Side-chain edits in a nanobody designed against a WGR domain-containing protein

The target is a WGR domain-containing protein from Methylococcaceae.

Target sequence, possibly a single domain of the protein: MLTPVAYLEARDPARNIHRAYSIAYGQDLFGNWIVETTYGRIGAKGRTIVTIVGNEDEALKYVQKSLKRRQTAPKRIGVGYENRQS

Starting nanobody, numbered sequentially along the chain: QVQLVESGGGLVQAGGSLRLACIASGRTSSINIVAWFRQAPGKEREFVAAIRWKVDFPYYGESVKGRFTISRDNAKNTVYLQMNRLKPEDTAVYFCAANDRPVPITSRESEFDFWGQGTQVTVSS

Folding the sequences together gives this model.
């Protein structure tokens, strides 16, 4: 049962930038604490990476670190990730 | 359930600062997202800022980005809104809202089930 944290997009059509990022954390069916991240082109399936961590606090720290890395996108690719919802 | 009480509103001159607090009580361990909304006379309620209860990942409305900072203190069950460089157009009743739904961070007021009574902020020119 995973808690979704964020869904972000980075868009610059002029430079063909259409990136999606999502992140969630929680316990899997076996009770392991995990962080699940998905990367890819907006609208595509993307690549999902599952990281097993020791407890909830470690999951939250991993989520925090991962979200901070998305904040450096403007310096690297000239466009930032934006929260995409309602 | 969750109860929310706002404080820190008042009258301030343009260019000044105020810090609002939203104090949560009840089943605070179930909180997912806390947000601030505001409503000026004759206008619809507007999203100001949101933060997740357990992750320091804030989300800001465009009109306040760079001037307002949302933060949390879980030991006090409190979310703060630091409002800097205030403008007359920031005058409104500010509402704290929360949910316990497993959703991504959101600006949609329909996703929030628990609401405070509001605190008045008045910015004079």
């Amino acid at each position: 049962m995973l808690t979704p944290v964020a869904y972000l997009e980075a868009r610059d059509p002029a430079r063909n930038i259409h990136r999606a990022y999502s992140i969630a954390y929680g316990q899997d069916l076996f009770g392991n604490w995990i962080v699940e991240t998905t990367y890819g082109r907006i609208g595509a399936k993307g690549r999902t990476i599952v990281t097993i961590v020791g407890n909830e606090d470690e999951a939250l720290k991993y989520v925090q670190k991962s979200l901070k890395r998305r904040q450096t996108a403007p310096k690297r690719i000239g466009v930032g990730y934006e929260n995409r919802q309602s | 359930q969750v109860q929310l009480v706002e404080s820190g509103g008042g009258l301030v001159q343009a260019g000044g600062s105020l810090r609002l607090a939203c104090i949560a009580s009840g089943r605070t361990s179930s909180i997912n997202i806390v947000a601030w909304f505001r409503q000026a006379p004759g206008k619809e309620r507007e999203f100001v800022a949101a933060i997740r209860w357990k992750v320091d990942f804030p989300y800001y409305g465009e009109s306040v980005k760079g001037r307002f900072t949302i933060s949390r203190d879980n030991a006090k069950n409190t979310v703060y809104l630091q409002m800097n460089r205030l403008k007359p157009e920031d005058t409104a009743v500010y509402f704290c809202a929360a949910n316990d739904r497993p959703v991504p961070i959101t600006s949609r007021e329909s996703e929030f089930d628990f609401w405070g009574q509001g605190t008045q902020v008045t910015v004079s020119s």

All structures and effects on binding described here are computational predictions, not measurements.

Round 1 makes the edit Tyr59Pro in the nanobody's CDR2, and the variant ranks far lower than the starting design. Tyr59 rests against target Asn83, whereas the proline variant has no reliably predicted placement on the target. Proline removes both the aromatic ring and the backbone NH, so lost packing or a distorted backbone could be responsible. The starting design remains the current lead.

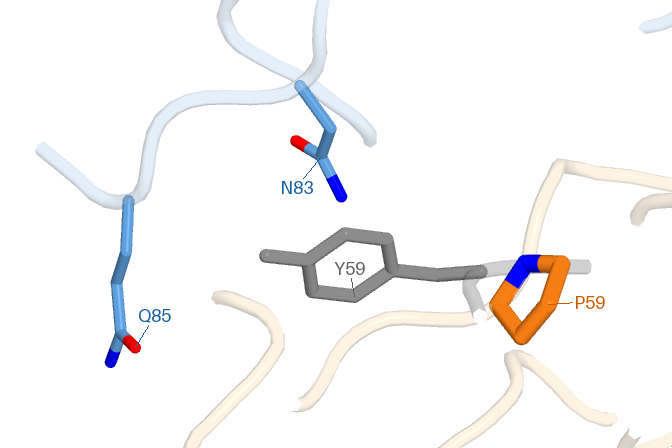
Tyr59Pro beside target Asn83 and Gln85, with the old side chain in gray, the new one in orange and target residues in blue. Each close-up shows one of several predicted models, with close polar atoms joined by dashes; some don't hold up in repeat predictions, and the text doesn't count them.

Round 2 combines Arg52Tyr/Phe57Tyr/Ser107Asn and ranks far worse than the current lead. In CDR2, Arg52 hydrogen-bonds to the backbone of target Pro4 and Val5, and Phe57 sits against the nonpolar target residues Ala6, Leu8 and Leu67. Ser107, in CDR3, only grazes target Gln85. The variant gives no dependable complex. A rigid tyrosine may be unable to reproduce the arginine's backbone bonds, but the effects of the edits cannot be separated.

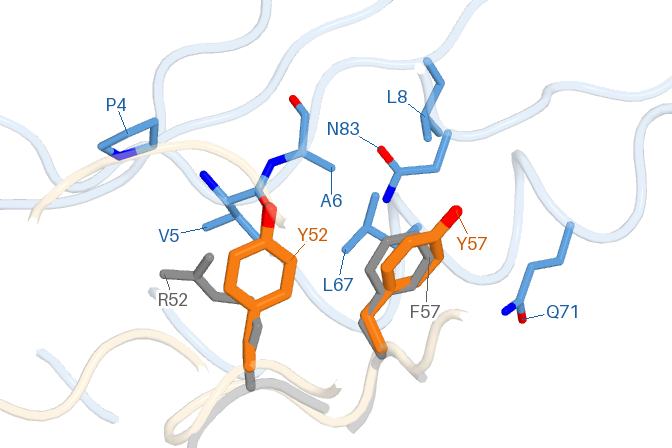
Arg52Tyr and Phe57Tyr among target Pro4, Val5, Ala6, Leu8, Leu67 and Asn83.

In round 3, Arg52Tyr/Arg108Ser is expected to hurt. Arg108 in CDR3 makes only marginal contact with target Ser86, so Arg52 has the more substantial interactions to lose. The variant's position on the target is uncertain. Tyrosine at 52 is shared with the previous round, which makes it a suspect, although neither round tests it alone.

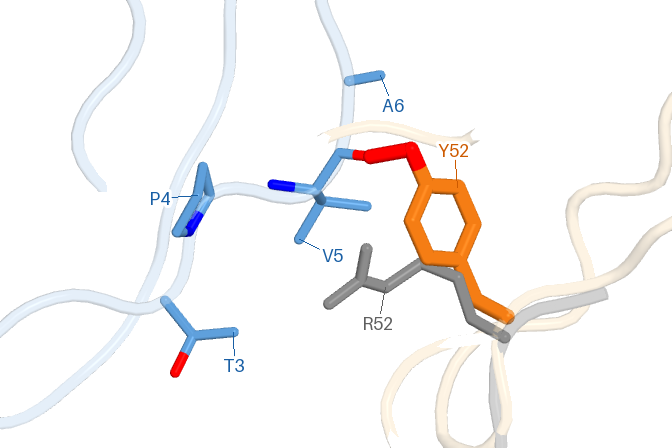
Arg52Tyr next to target Thr3, Pro4, Val5 and Ala6.

Asp56Asn, the CDR2 edit of round 4, ranks about level with the current lead and is not kept. Both residues hydrogen-bond to target Gln64 through their own backbone. An amide of similar size preserves that bond, and the aspartate's negative charge appears to contribute little.

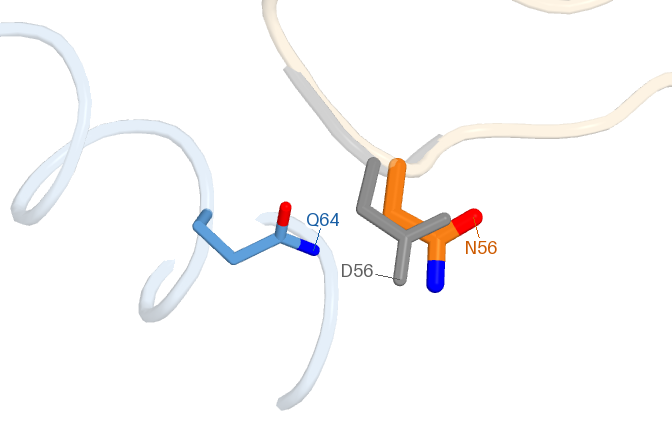
Asp56Asn with target Gln64.

Round 5 introduces Thr106Ile in CDR3, and the design ranks much lower. Thr106 only brushes target Gln85, yet the isoleucine variant cannot be placed with confidence. So slight a contact does not explain the drop. The threonine hydroxyl may help to shape the loop.

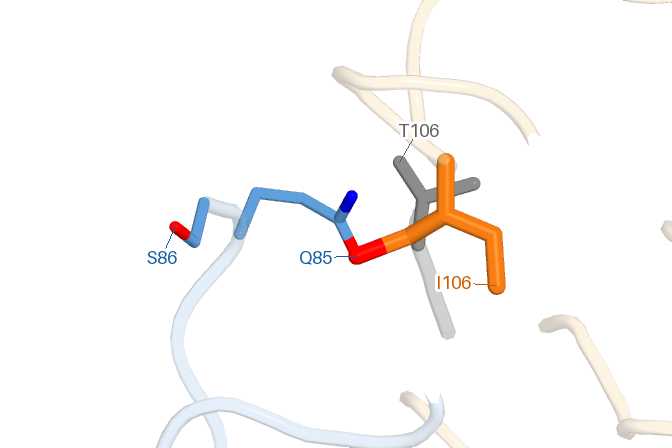
Thr106Ile near target Gln85 and Ser86.

With Pro102Tyr in CDR3, round 6 ranks better and supplies the new current lead. The proline scarcely reaches target Pro4, whereas the tyrosine lies along target Met1, Leu2, Thr3 and Pro4. Its broad ring probably helps by covering an N-terminal stretch that the compact proline leaves unused. Elsewhere, binder Pro104 gains contact with target Tyr7, and binder Val55 trades its packing against target Gln64 for target Val5.

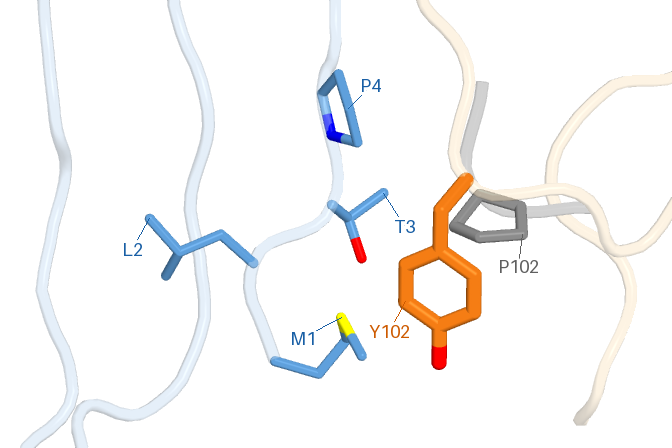
Pro102Tyr alongside target Met1, Leu2, Thr3 and Pro4.

Round 7 applies Asn32Thr/Phe57Met/Arg108Ser, one edit in each CDR, and ranks far worse. In the current lead, Asn32 lightly touches target Thr3, Phe57 covers target Ala6, Leu8 and Leu67, and Arg108 now leans on target Gln85. No trustworthy arrangement emerges for the variant. A flexible methionine may cover the nonpolar patch less well than a ring, and serine lacks arginine's reach, but no single edit can be blamed.

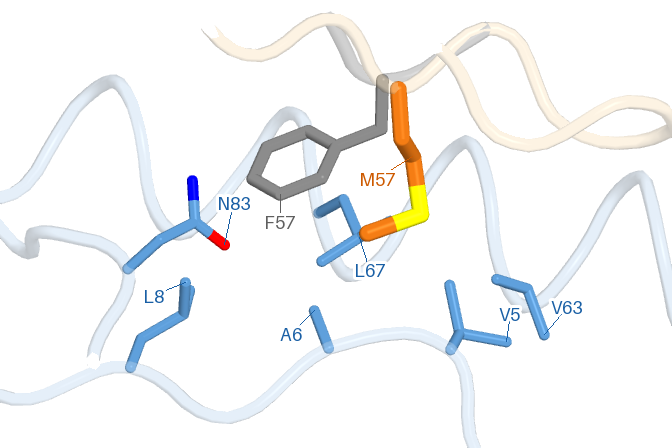
Phe57Met, overlaid on the earlier design's pose, with target Val5, Ala6, Leu8, Val63, Leu67 and Asn83.

The edit in round 8, Asp56Phe, is expected to hurt badly. Asp56 contributes a backbone hydrogen bond to target Gln64, and with phenylalanine the predicted complex is too uncertain to show whether that bond survives. Since asparagine is tolerated here, the bulk or hydrophobicity of the ring is a likelier cause than the loss of charge.

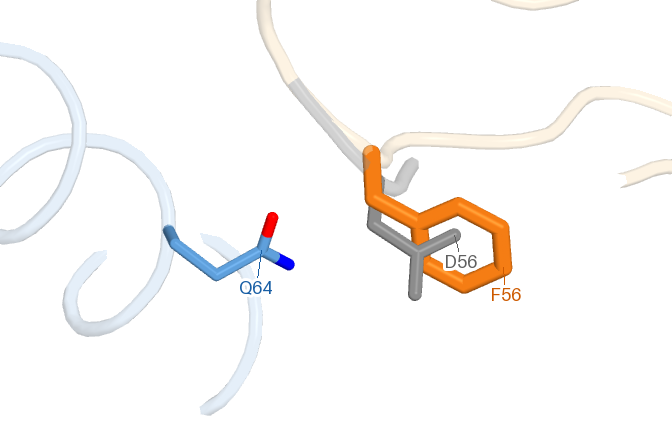
Asp56Phe with target Gln64.

Round 9 pairs Asn32Ser/Ser107Met and ranks far below the current lead. Asn32 is at the fringe of the interface near target Thr3, while Ser107 now forms a hydrogen bond with target Gln85. The variant has no well-defined position on the target. Methionine is larger than serine and has no hydroxyl for that bond, a plausible cost, although the CDR1 edit may also contribute.

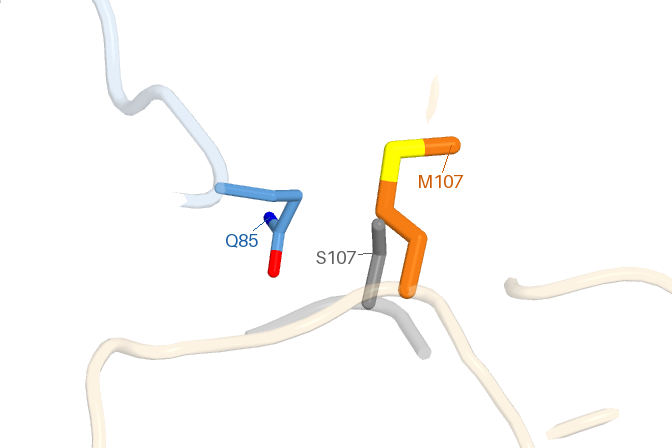
Ser107Met, overlaid on the earlier design's pose, with target Gln85.

Val55Ile/Phe57Leu, both in CDR2, ranks much worse in round 10. Val55 fits against target Val5 and Val63, and Phe57 against target Ala6, Leu8 and Leu67. The contacts of their replacements cannot be reliably assigned. Both edits keep the side chains nonpolar, which suggests that shape matters on this surface as well as hydrophobicity. The added bulk at 55, the missing ring at 57 or both could account for the result.

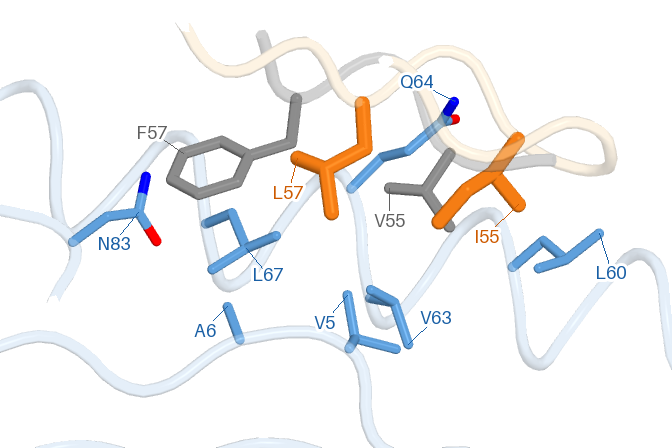
Val55Ile and Phe57Leu among target Val5, Ala6, Leu60, Val63, Gln64 and Leu67.

Round 11 makes the CDR2 edits Arg52Lys/Phe57Tyr/Tyr59Trp; the variant ranks higher and becomes the current lead. Lys52 keeps the hydrogen bond to the backbone of target Pro4 and the packing against target Val5, but not the bond to Val5. Tyr57 stays on target Ala6 and Leu67, leaves Leu8, and both touches and hydrogen-bonds to target Asn83. The larger ring of Trp59 spans target Asn83 and Gln85. Meanwhile, binder Val55 loses contact with target Val63, and binder Asp56 loses its backbone bond to target Gln64.

The added contacts around target Asn83 and Gln85 may outweigh these losses, though the credit belongs to the edits as a set. Phe57Tyr also appears in round 2, so the low rank there more likely reflects its companion edits or the earlier background.

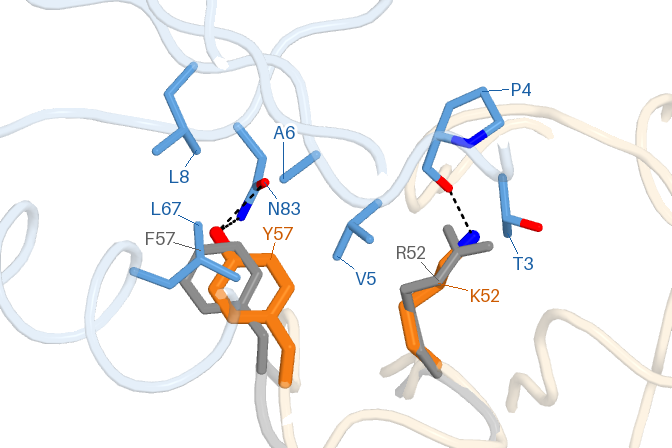
Arg52Lys and Phe57Tyr among target Pro4, Val5, Ala6, Leu8, Leu67 and Asn83.

In round 12, Lys52Tyr/Lys54Phe/Thr106Tyr ranks far lower. Each edit puts a ring in place of a residue that makes a polar contact in the current lead: Lys52 bonds to the backbone of target Pro4, Lys54 forms a salt bridge with target Glu56, and Thr106 now hydrogen-bonds to target Gln85. The prediction yields no credible complex. Phenylalanine cannot form the salt bridge, and every variant with tyrosine at 52 ranks lower, but the individual costs are unresolved.

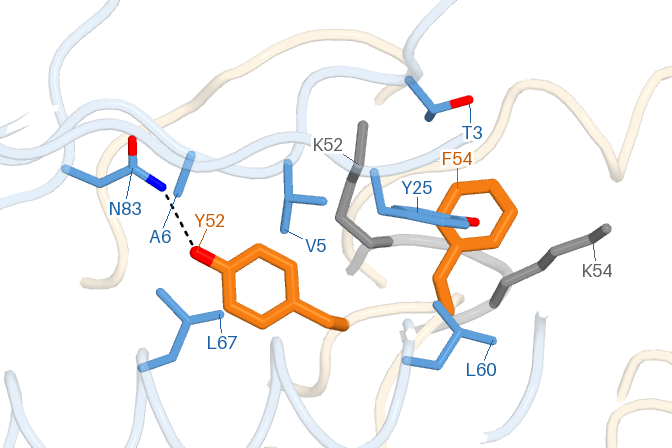
Lys52Tyr and Lys54Phe with target Thr3, Val5, Ala6, Tyr25 and Leu60 among the residues drawn.

Round 13 tests Ile33Glu in CDR1, which leaves the ranking essentially unchanged and is not adopted. Neither residue holds a steady contact with the target, which may be why the new charge is tolerated. Elsewhere, binder Asp56 regains its backbone bond to target Gln64, and binder Tyr102 loses contact with target Thr3.

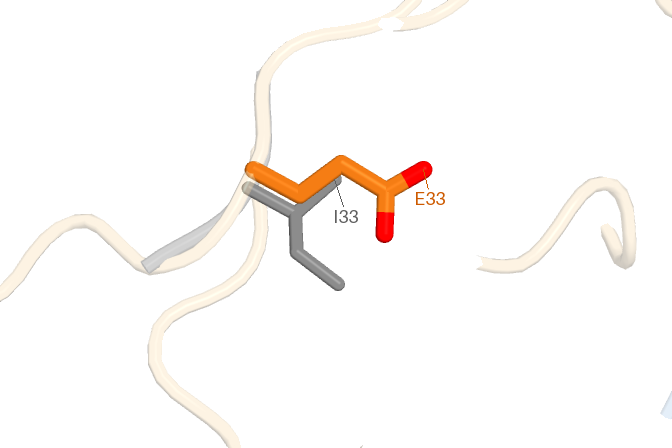
Ile33Glu, with no target residue close enough to be drawn.

Val103Ile in CDR3 is expected neither to help nor to hurt in round 14, and the current lead stands. Valine and isoleucine both just skim target Pro4, so the extra carbon apparently finds nothing useful to cover. A backbone hydrogen bond appears between binder Val55 and target Gln64 without lifting the rank.

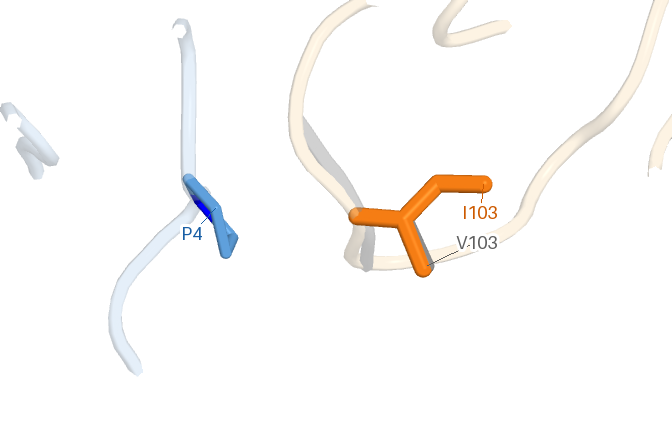
Val103Ile near target Pro4.

Round 15 joins Ile33Glu/Asp56Ala, which ranks better and is carried forward as the current lead. Position 33 still has no lasting target contact, and Ala56 gives up the aspartate's faint contact with target Gln64. The gains are in neighboring binder residues: Val55 returns to target Val63 and bonds through its backbone to target Gln64, while Tyr57 reaches target Val5. Because Ile33Glu alone is neutral, Asp56Ala is the likely source of the benefit, alone or together with Glu33. A small side chain at 56 may let CDR2 settle closer, consistent with the neutral asparagine and the poorly ranked phenylalanine.

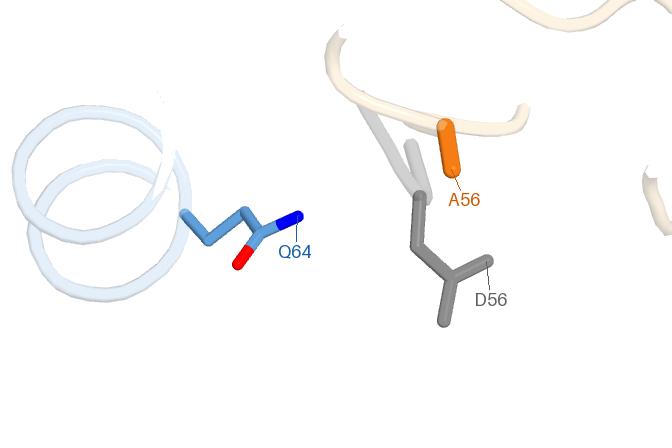
Asp56Ala with target Gln64.

In round 16, the CDR3 edit Arg108Gln ranks worse and is dropped. Arg108 lies against target Gln85 and hydrogen-bonds to the backbone of target Ser86. Glutamine retains the packing but loses the bond. Arginine's length and positive charge probably suit this C-terminal end of the modelled target better than a shorter, neutral amide.

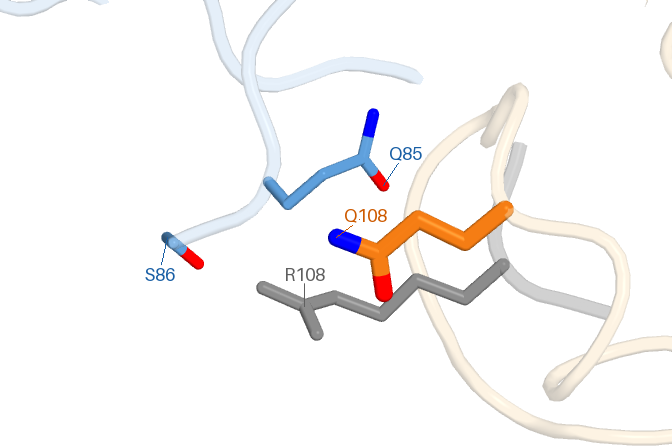
Arg108Gln beside target Gln85 and Ser86.

The best design overall is that of round 15, which carries Ile33Glu/Arg52Lys/Asp56Ala/Phe57Tyr/Tyr59Trp/Pro102Tyr. It ranks far higher than the starting nanobody, and its interface is predicted with confidence.

Its sequence is: QVQLVESGGGLVQAGGSLRLACIASGRTSSINEVAWFRQAPGKEREFVAAIKWKVAYPWYGESVKGRFTISRDNAKNTVYLQMNRLKPEDTAVYFCAANDRYVPITSRESEFDFWGQGTQVTVSS

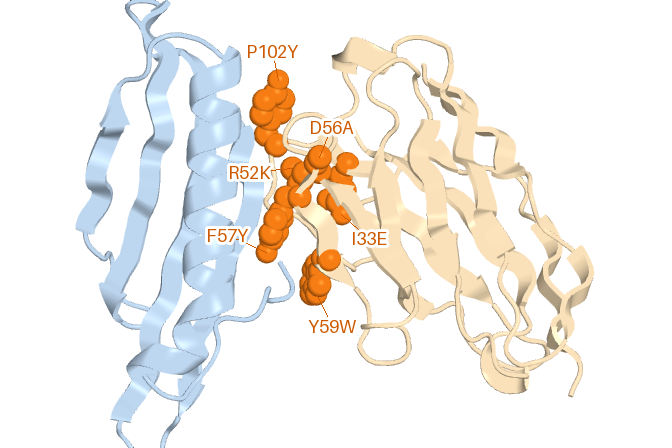
The whole final complex, with the target in pale blue, the binder in pale orange and side chains that differ from the start as orange spheres.

The predictions favor a binder that uses CDR2 and CDR3 to engage both ends of the target chain and the helix running through target Glu56 to Leu67. In CDR2, they favor a long, basic side chain at 52, lysine or arginine, to reach the backbone of target Pro4. The best design retains Lys54 opposite target Glu56 and a compact Val55 against target Val5, Leu60, Val63 and Gln64. A small residue suits position 56. Aromatic rings suit 57 and 59, with Tyr57 linking the nonpolar patch to target Asn83 and Trp59 extending to target Gln85, although these two are supported only as a set with Lys52.

In CDR3, the clearest preference is for tyrosine at 102, spread over the target's N-terminus. Pro104 rests on target Pro4, Ala6 and Tyr7, and Ile105 pairs backbone to backbone with target Val5, though neither is tested by an edit. Small hydroxyl-bearing residues at 106 and 107 appear to suit target Gln85, and arginine at 108 reaches the backbone of target Ser86.

Judged from single edits, proline at 59, phenylalanine at 56 and isoleucine at 106 are expected to hurt greatly, and glutamine at 108 less severely. With less certainty, because they occur only in combinations, the predictions also disfavor tyrosine at 52, non-aromatic replacements at 57, and side chains that cannot keep the polar contacts at 54 and 107.